Biochemist: The target is a Campylobacter YafQ family toxin from a type II toxin-antitoxin system: MSREILFTKSYKKDIKKYKNKPEILKEINEVINKLARDEVLEPRFFDHQLKGNESEFRECHIKPDLLLKYKKNDVLFILIAVRLGLHSQIF

The starting minibinder is: DEEEDLLYSVLQAIAIAADEVYDDDDDDSDTLVRIRVTEDNILTVTIRHRGGEVLSKKVVRFPLEDLLPEARNGSMDELIDVIKEALAQ

A model of the two together, with the target as the first chain:
Amino acid sequence: MSREILFTKSYKKDIKKYKNKPEILKEINEVINKLARDEVLEPRFFDHQLKGNESEFRECHIKPDLLLKYKKNDVLFILIAVRLGLHSQIF
Amino acid sequence: DEEEDLLYSVLQAIAIAADEVYDDDDDDSDTLVRIRVTEDNILTVTIRHRGGEVLSKKVVRFPLEDLLPEARNGSMDELIDVIKEALAQ
């Protein structure tokens, strides 16, 4: 059973940079599919909870330099795709 | 599996199309998407968009074959355009 996907305004803008990069899109889709199905991400994705005032969010590495910030809402059974971008651009 | 790959490509295309169709300035705006394929190979997309005080819901249906990249010589741009046209109706 898969979660519905909620795309934030930021994510919708972020993903546009990759529309013509099919290899990267496939990697993004793989991670989002696994998250939506509540599959455990492989260690290479470095999935972790963020700290401080962002502790409600998690982050994982689609690629070493490409990060997905997300949150799961278990009451509504949704996956919130919050942001996507290069490490240098989000941190 | 090819069907899952297509569905997730459609999800990303919906995100891009929604950003272009629902051009809002609210930083809190979001788009909730549900996709499923029925027994007749129709892809049904339910899109709920919240922008500021505006709430909208659209249900859009595509024959799955219309979205297959090989059938359309397609790229992500073509998929986005198909979705944008459907959302604009």

Structural biologist: All the structures and outcomes here are computed predictions, with no experimental measurement behind them.

Biochemist: What does p.Gln12Leu do? In the binder's first helix, Gln12 hydrogen-bonds to the target's Tyr11 and Asn29 and lies against Ile15.

Structural biologist: It is predicted to impair binding severely. Leucine touches the target's Ile15 and Leu25, but its side chain cannot hydrogen-bond. The extra hydrophobic contact probably fails to compensate for abandoning two polar partners.

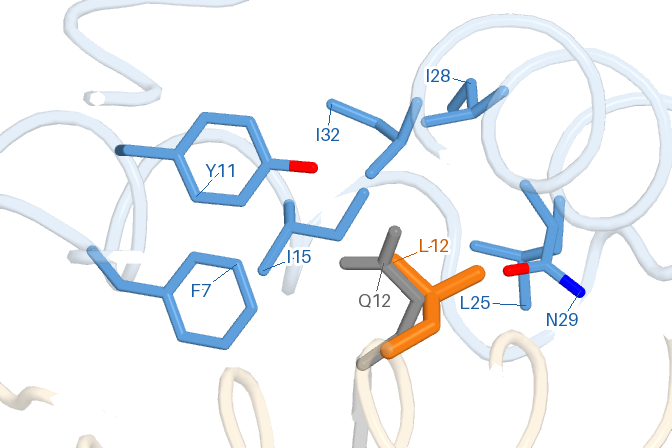
Substitution p.Gln12Leu near target Tyr11, Ile15 and Asn29, with the old side chain gray, the new one orange and target residues blue. Throughout, dashed lines are the polar contacts of just the one model drawn; the text goes by what most predictions agree on, which may be fewer bonds.

Biochemist: How about p.Tyr8Val, p.Ala18Pro and p.Val33Ala together? Helical Tyr8 rests on the target's Asn29, Ile32 and Asn33, hydrogen-bonding to Asn33. Ala18 grazes target Lys12, while Val33, in the first strand, pairs with the backbone of target Ile5 and touches Phe7.

Structural biologist: This mutant scores far below the parent sequence and has no reliable placement. Two side chains shrink and proline may disrupt the helix, but their effects cannot be separated.

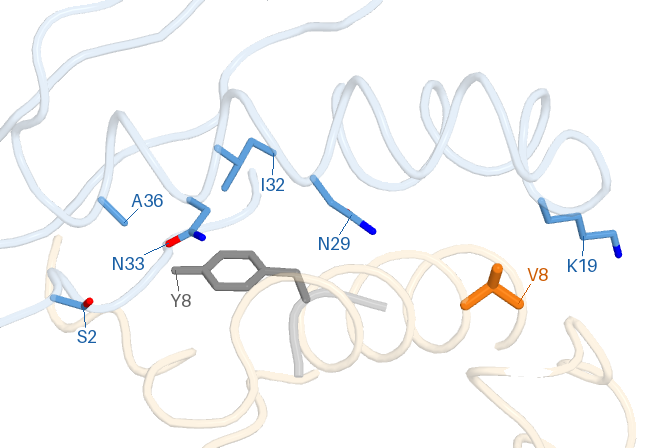
Substitution p.Tyr8Val, overlaid on the parent sequence's pose, near target Asn29, Ile32 and Asn33.

Biochemist: And p.Tyr8Thr, p.Gln12Leu and p.Val33Arg, replacing those same contacts of Tyr8, Gln12 and Val33?

Structural biologist: It is predicted to bind much worse, with an uncertain pose. Since p.Gln12Leu is very costly alone, this says little about the other two.

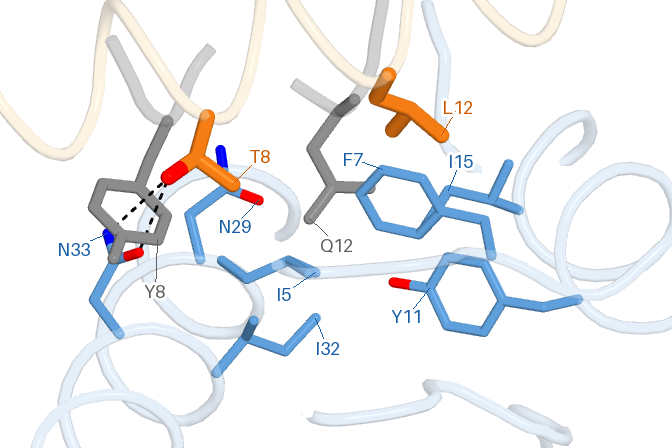
Substitutions p.Gln12Leu and p.Tyr8Thr near target Tyr11, Ile15, Asn29 and Asn33.

Biochemist: What about p.Tyr8Phe, removing the hydroxyl from the residue that hydrogen-bonds to target Asn33?

Structural biologist: Predicted binding is essentially unchanged. Phenylalanine still covers the target's Asn29, Ile32 and Asn33, suggesting that packing matters more here than the hydrogen bond. The parent sequence keeps tyrosine.

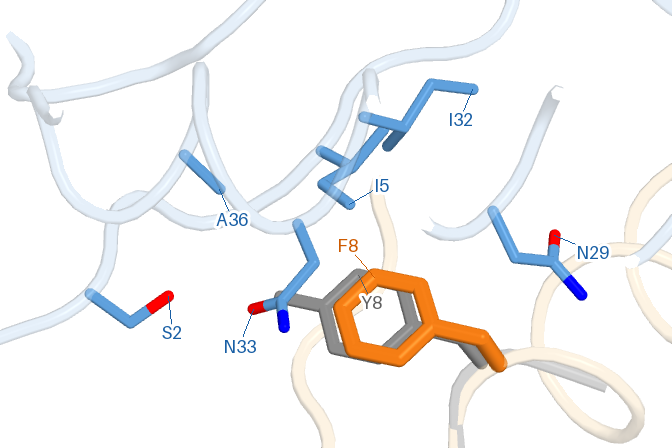
Substitution p.Tyr8Phe beside target Asn29, Ile32 and Asn33.

Biochemist: In the binder's first strand, Asp30 touches target Leu6. How does p.Asp30Ile fare?

Structural biologist: Far below the parent sequence, with no dependable pose. Isoleucine might seem a natural neighbor for leucine, and the contacts do not explain the result.

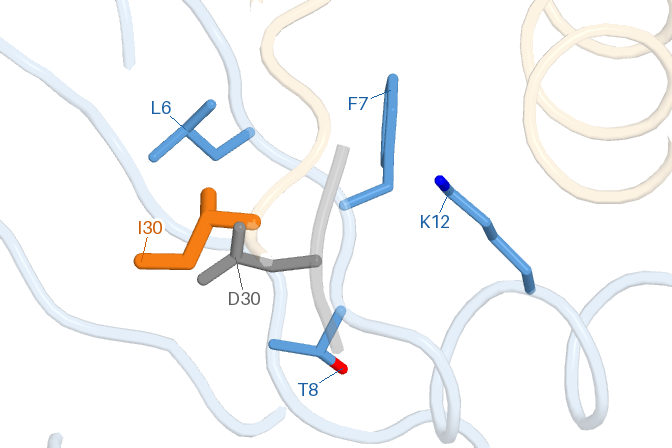
Substitution p.Asp30Ile near target Leu6, Phe7 and Thr8.

Biochemist: Asp19, in the first helix, lies against the target's Lys12 and Lys16 and forms a salt bridge with Lys16. What happens with p.Asp19Lys?

Structural biologist: Reversing the charge is predicted to impair binding greatly, and the complex becomes uncertain. A positive side chain is probably repelled by this cluster of target lysines.

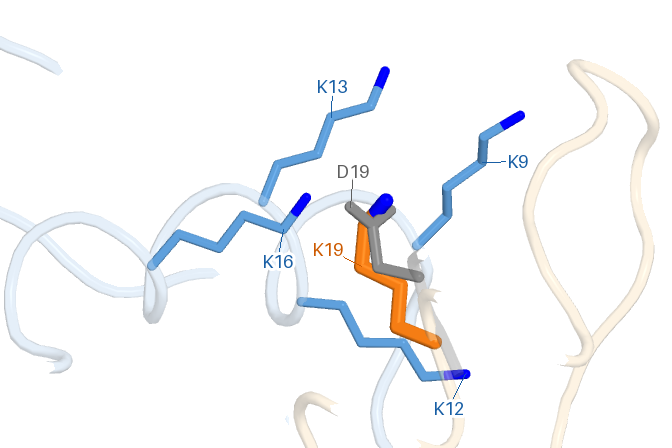
Substitution p.Asp19Lys among target Lys9, Lys12, Lys13 and Lys16.

Biochemist: What of p.Leu32Val, where the binder's strand rests on target Leu6?

Structural biologist: That is predicted to improve binding, and the mutant becomes the parent sequence. Valine retains the Leu6 contact while the surroundings adjust. Binder Gln12 now packs against target Tyr11, and Ala18 and Asp23 engage Lys12, the latter through a salt bridge. Binder Leu11 leaves Ile5, and Asp24 and Ser29 lose backbone hydrogen bonds with Lys9. Valine's beta-branched shape favors strands and may help this one settle differently against the target.

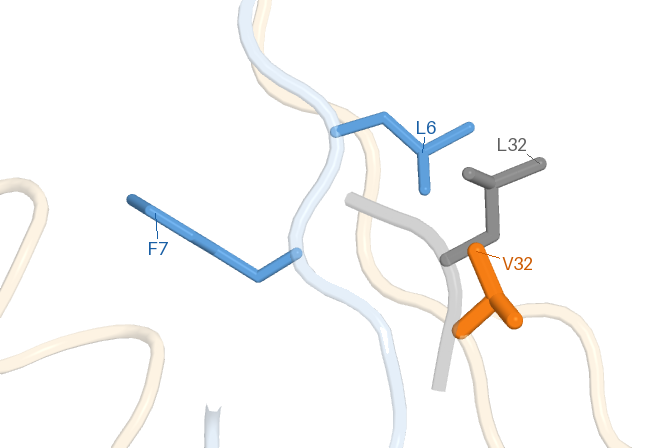
Substitution p.Leu32Val by target Leu6 and Phe7, with the earlier binder overlaid on the new pose.

Biochemist: Now take p.Leu11Ile, p.Thr31Ser and p.Arg36Lys. Helical Leu11 touches target Phe7. In the strand, Thr31 has a backbone hydrogen bond with target Lys12, and Arg36 lies against target Glu4.

Structural biologist: The mutant scores above the parent sequence, so all three are carried forward. Ile11 and Lys36 keep those partners. Ser31 adds backbone pairing with target Lys9 and another hydrogen bond to Lys12, and binder Asp30 comes against Lys9. Binder Ser9 and Asp19 lose links to Asn29 and Lys13, respectively. Better strand pairing could explain the gain, though no substitution is isolated.

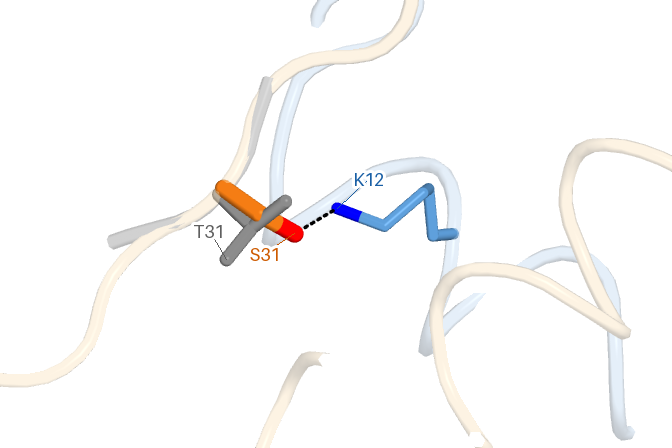
Substitution p.Thr31Ser beside target Lys12.

Biochemist: What follows from p.Tyr8Met, p.Asp19Tyr and p.Glu70Val? Tyr8 now reaches target Ile5 as well as its earlier partners, Asp19 still bridges to Lys16, and Glu70, in the second helix, has no lasting target contact.

Structural biologist: They leave predicted binding about level and are not retained. Met8 covers the target's Asn29, Ile32 and Asn33, without the Ile5 contact or hydrogen bond. Tyr19 lies across Lys9, Lys12, Lys13 and Lys16, while binder Glu20 picks up a salt bridge to Lys16. Val70 makes no steady contact. Gains and losses may cancel.

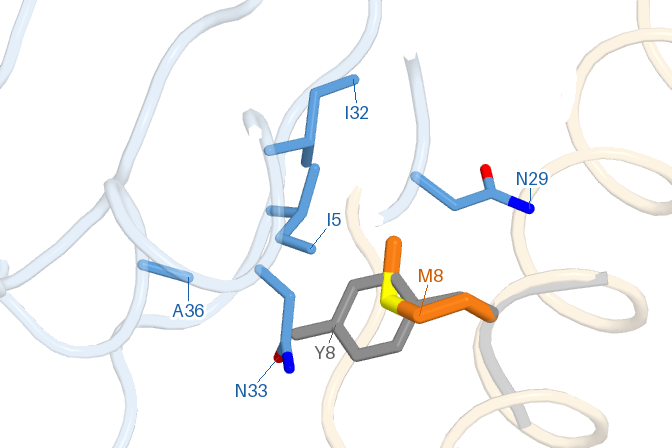
Substitution p.Tyr8Met near target Ile5, Asn29, Ile32 and Asn33.

Biochemist: Consider p.Glu4Leu, p.Tyr8Phe and p.Val33Glu. The binder's helical Glu4 bridges to target Arg37 and, like Tyr8, hydrogen-bonds to Asn33. Val33 now pairs with the backbone of target Phe7 and touches Lys12.

Structural biologist: Predicted binding is far worse. Leu4 merely touches Asn33, Phe8 keeps the ring's packing, and Glu33 loses the backbone pairing, only brushing Ile5 and Leu6. Phenylalanine was tolerated alone earlier, so the lost salt bridge and disturbed strand are likelier causes.

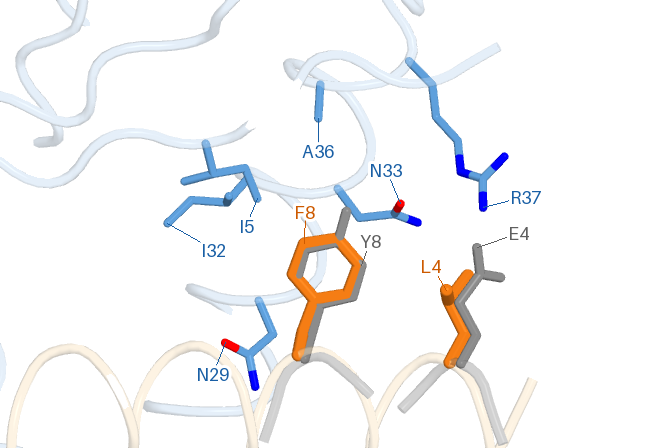
Substitutions p.Tyr8Phe and p.Glu4Leu near target Ile32, Asn33 and Arg37.

Biochemist: And p.Ala15Phe, p.Ala18Glu and p.Val33Phe? Helical Ala15 sits against target Phe7, Ala18 against Lys12, and Val33 contacts both.

Structural biologist: The combination scores far below the parent sequence and yields no trustworthy pose. Three larger side chains may crowd this patch, although none can be blamed individually.

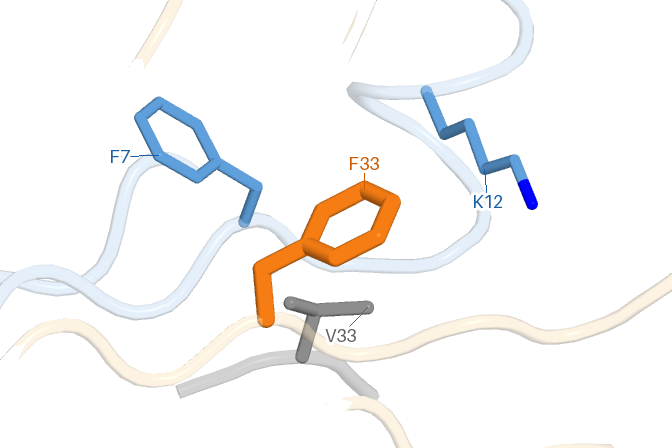
Substitution p.Val33Phe near target Phe7 and Lys12.

Biochemist: In the binder's third helix, Met76 touches target Lys19. What does p.Met76Phe give?

Structural biologist: A similar predicted result, so methionine stays. The ring reaches target Leu25 as well as Lys19, and binder Lys36 gains a salt bridge to target Glu4. Either hydrophobic side chain seems adequate.

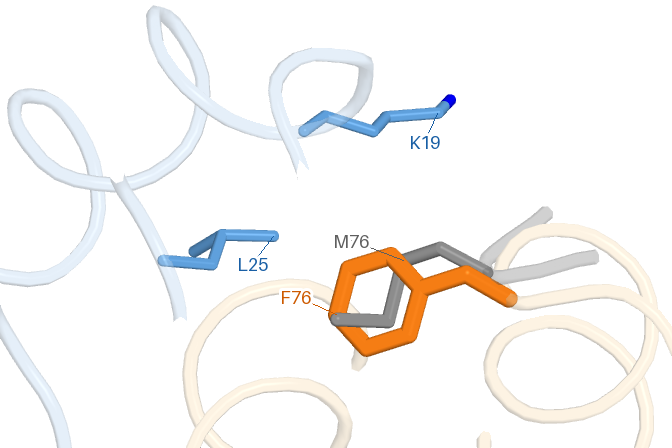
Substitution p.Met76Phe beside target Lys19 and Leu25.

Biochemist: What about p.Val32Asn, p.Met76Asp and p.Asp77His? Val32 touches target Leu6, Met76 rests on Lys19, and neighboring Asp77 forms a salt bridge with that lysine.

Structural biologist: Together they are predicted to impair binding. Asn32 still touches Leu6, but Asp76 only skims Lys19 and Leu25, and His77 has no stable partner. Binder Glu20 bridges to Lys19 instead. A looser third helix or a less suitable strand residue could be responsible.

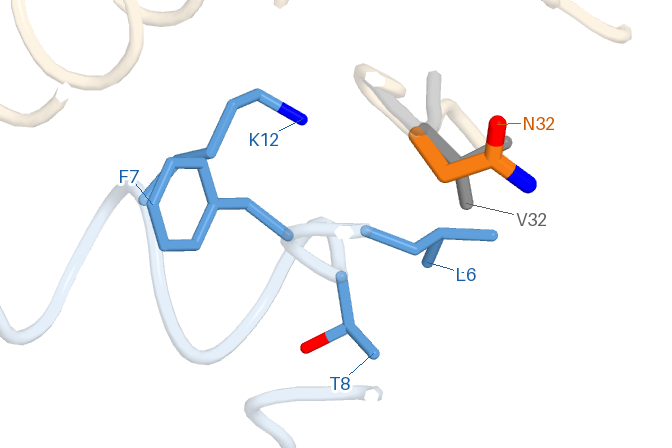
Substitution p.Val32Asn near target Leu6, Phe7 and Thr8.

Biochemist: How does p.Asp19Tyr do alone, replacing the residue that touches target Lys12 and bridges to Lys16?

Structural biologist: It scores about level with the parent sequence, which keeps aspartate. Tyrosine again spans the four target lysines, and binder Glu20 bridges to Lys16. Those contacts may compensate, so position 19 apparently need not be acidic.

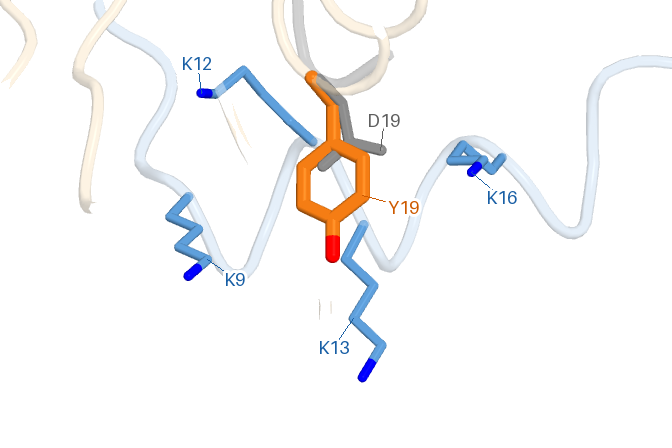
Substitution p.Asp19Tyr among target Lys9, Lys12, Lys13 and Lys16.

Biochemist: And p.Ala18Asn, where the binder's helix meets target Lys12?

Structural biologist: This mutant is predicted to bind worse, despite a new hydrogen bond from asparagine to Lys12. Binder Asp30 loses contact with target Lys9, though other polar links appear. Asparagine's greater size or lower helix propensity may outweigh those gains.

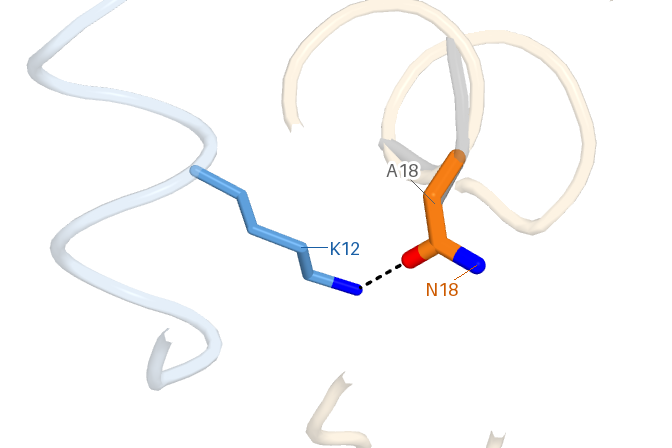
Substitution p.Ala18Asn beside target Lys12.

Biochemist: Glu20, in the same helix, only brushes the target's Lys16 and Lys19. What does p.Glu20Asp do?

Structural biologist: It makes no appreciable predicted difference and is not kept. Aspartate forms a salt bridge with Lys16, but binder Asp19 already provides one, so a second may add little.

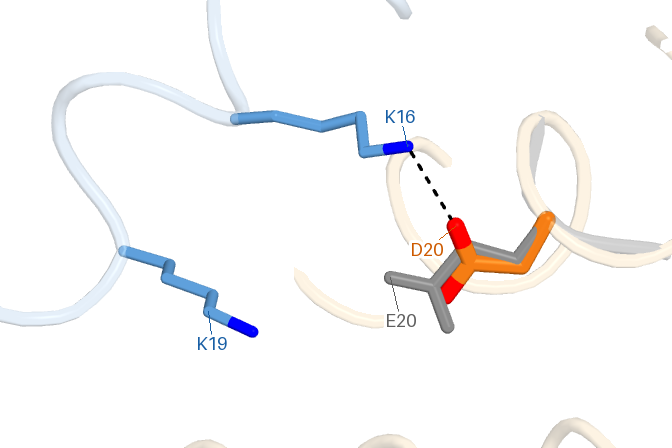
Substitution p.Glu20Asp near target Lys16 and Lys19.

Biochemist: Which design comes out best overall?

Structural biologist: The one carrying p.Leu11Ile, p.Thr31Ser, p.Leu32Val and p.Arg36Lys. It is predicted to bind far better than the start, with a confidently modelled interface: DEEEDLLYSVIQAIAIAADEVYDDDDDDSDSVVRIKVTEDNILTVTIRHRGGEVLSKKVVRFPLEDLLPEARNGSMDELIDVIKEALAQ

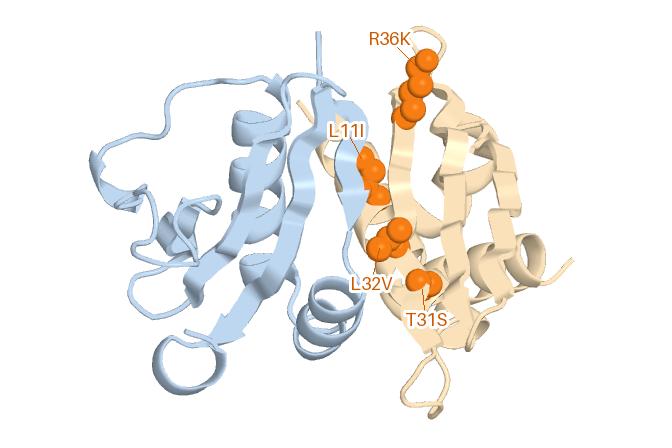
The final complex, with the target pale blue, the binder pale orange and side chains that differ from the start as orange spheres.

Biochemist: So what does this target want from a binder?

Structural biologist: The predictions favor a strand and a helix working together. Binder Ser31, Val33 and Ile35 pair with the backbones of target Lys9, Phe7 and Ile5. Valine is preferred over leucine at 32, against target Leu6, and Asp30 is best left in place.

Along the helix, they favor hydrogen-bonding glutamine at 12 for target Tyr11 and Asn29, and a sizeable side chain at 8 over Ile32, with the hydroxyl optional. Ile11 and Ala15 cover target Phe7, and small alanine suits 18. Binder Glu4, Asp19, Asp23 and Asp77 complement target Arg37, Lys16, Lys12 and Lys19, although tyrosine also serves at 19. Methionine or phenylalanine suits 76.

The predictions argue against lysine at 19, leucine at 12, isoleucine at 30 and asparagine at 18. Replacing Val33 also looks risky, though that evidence comes only from combined substitutions.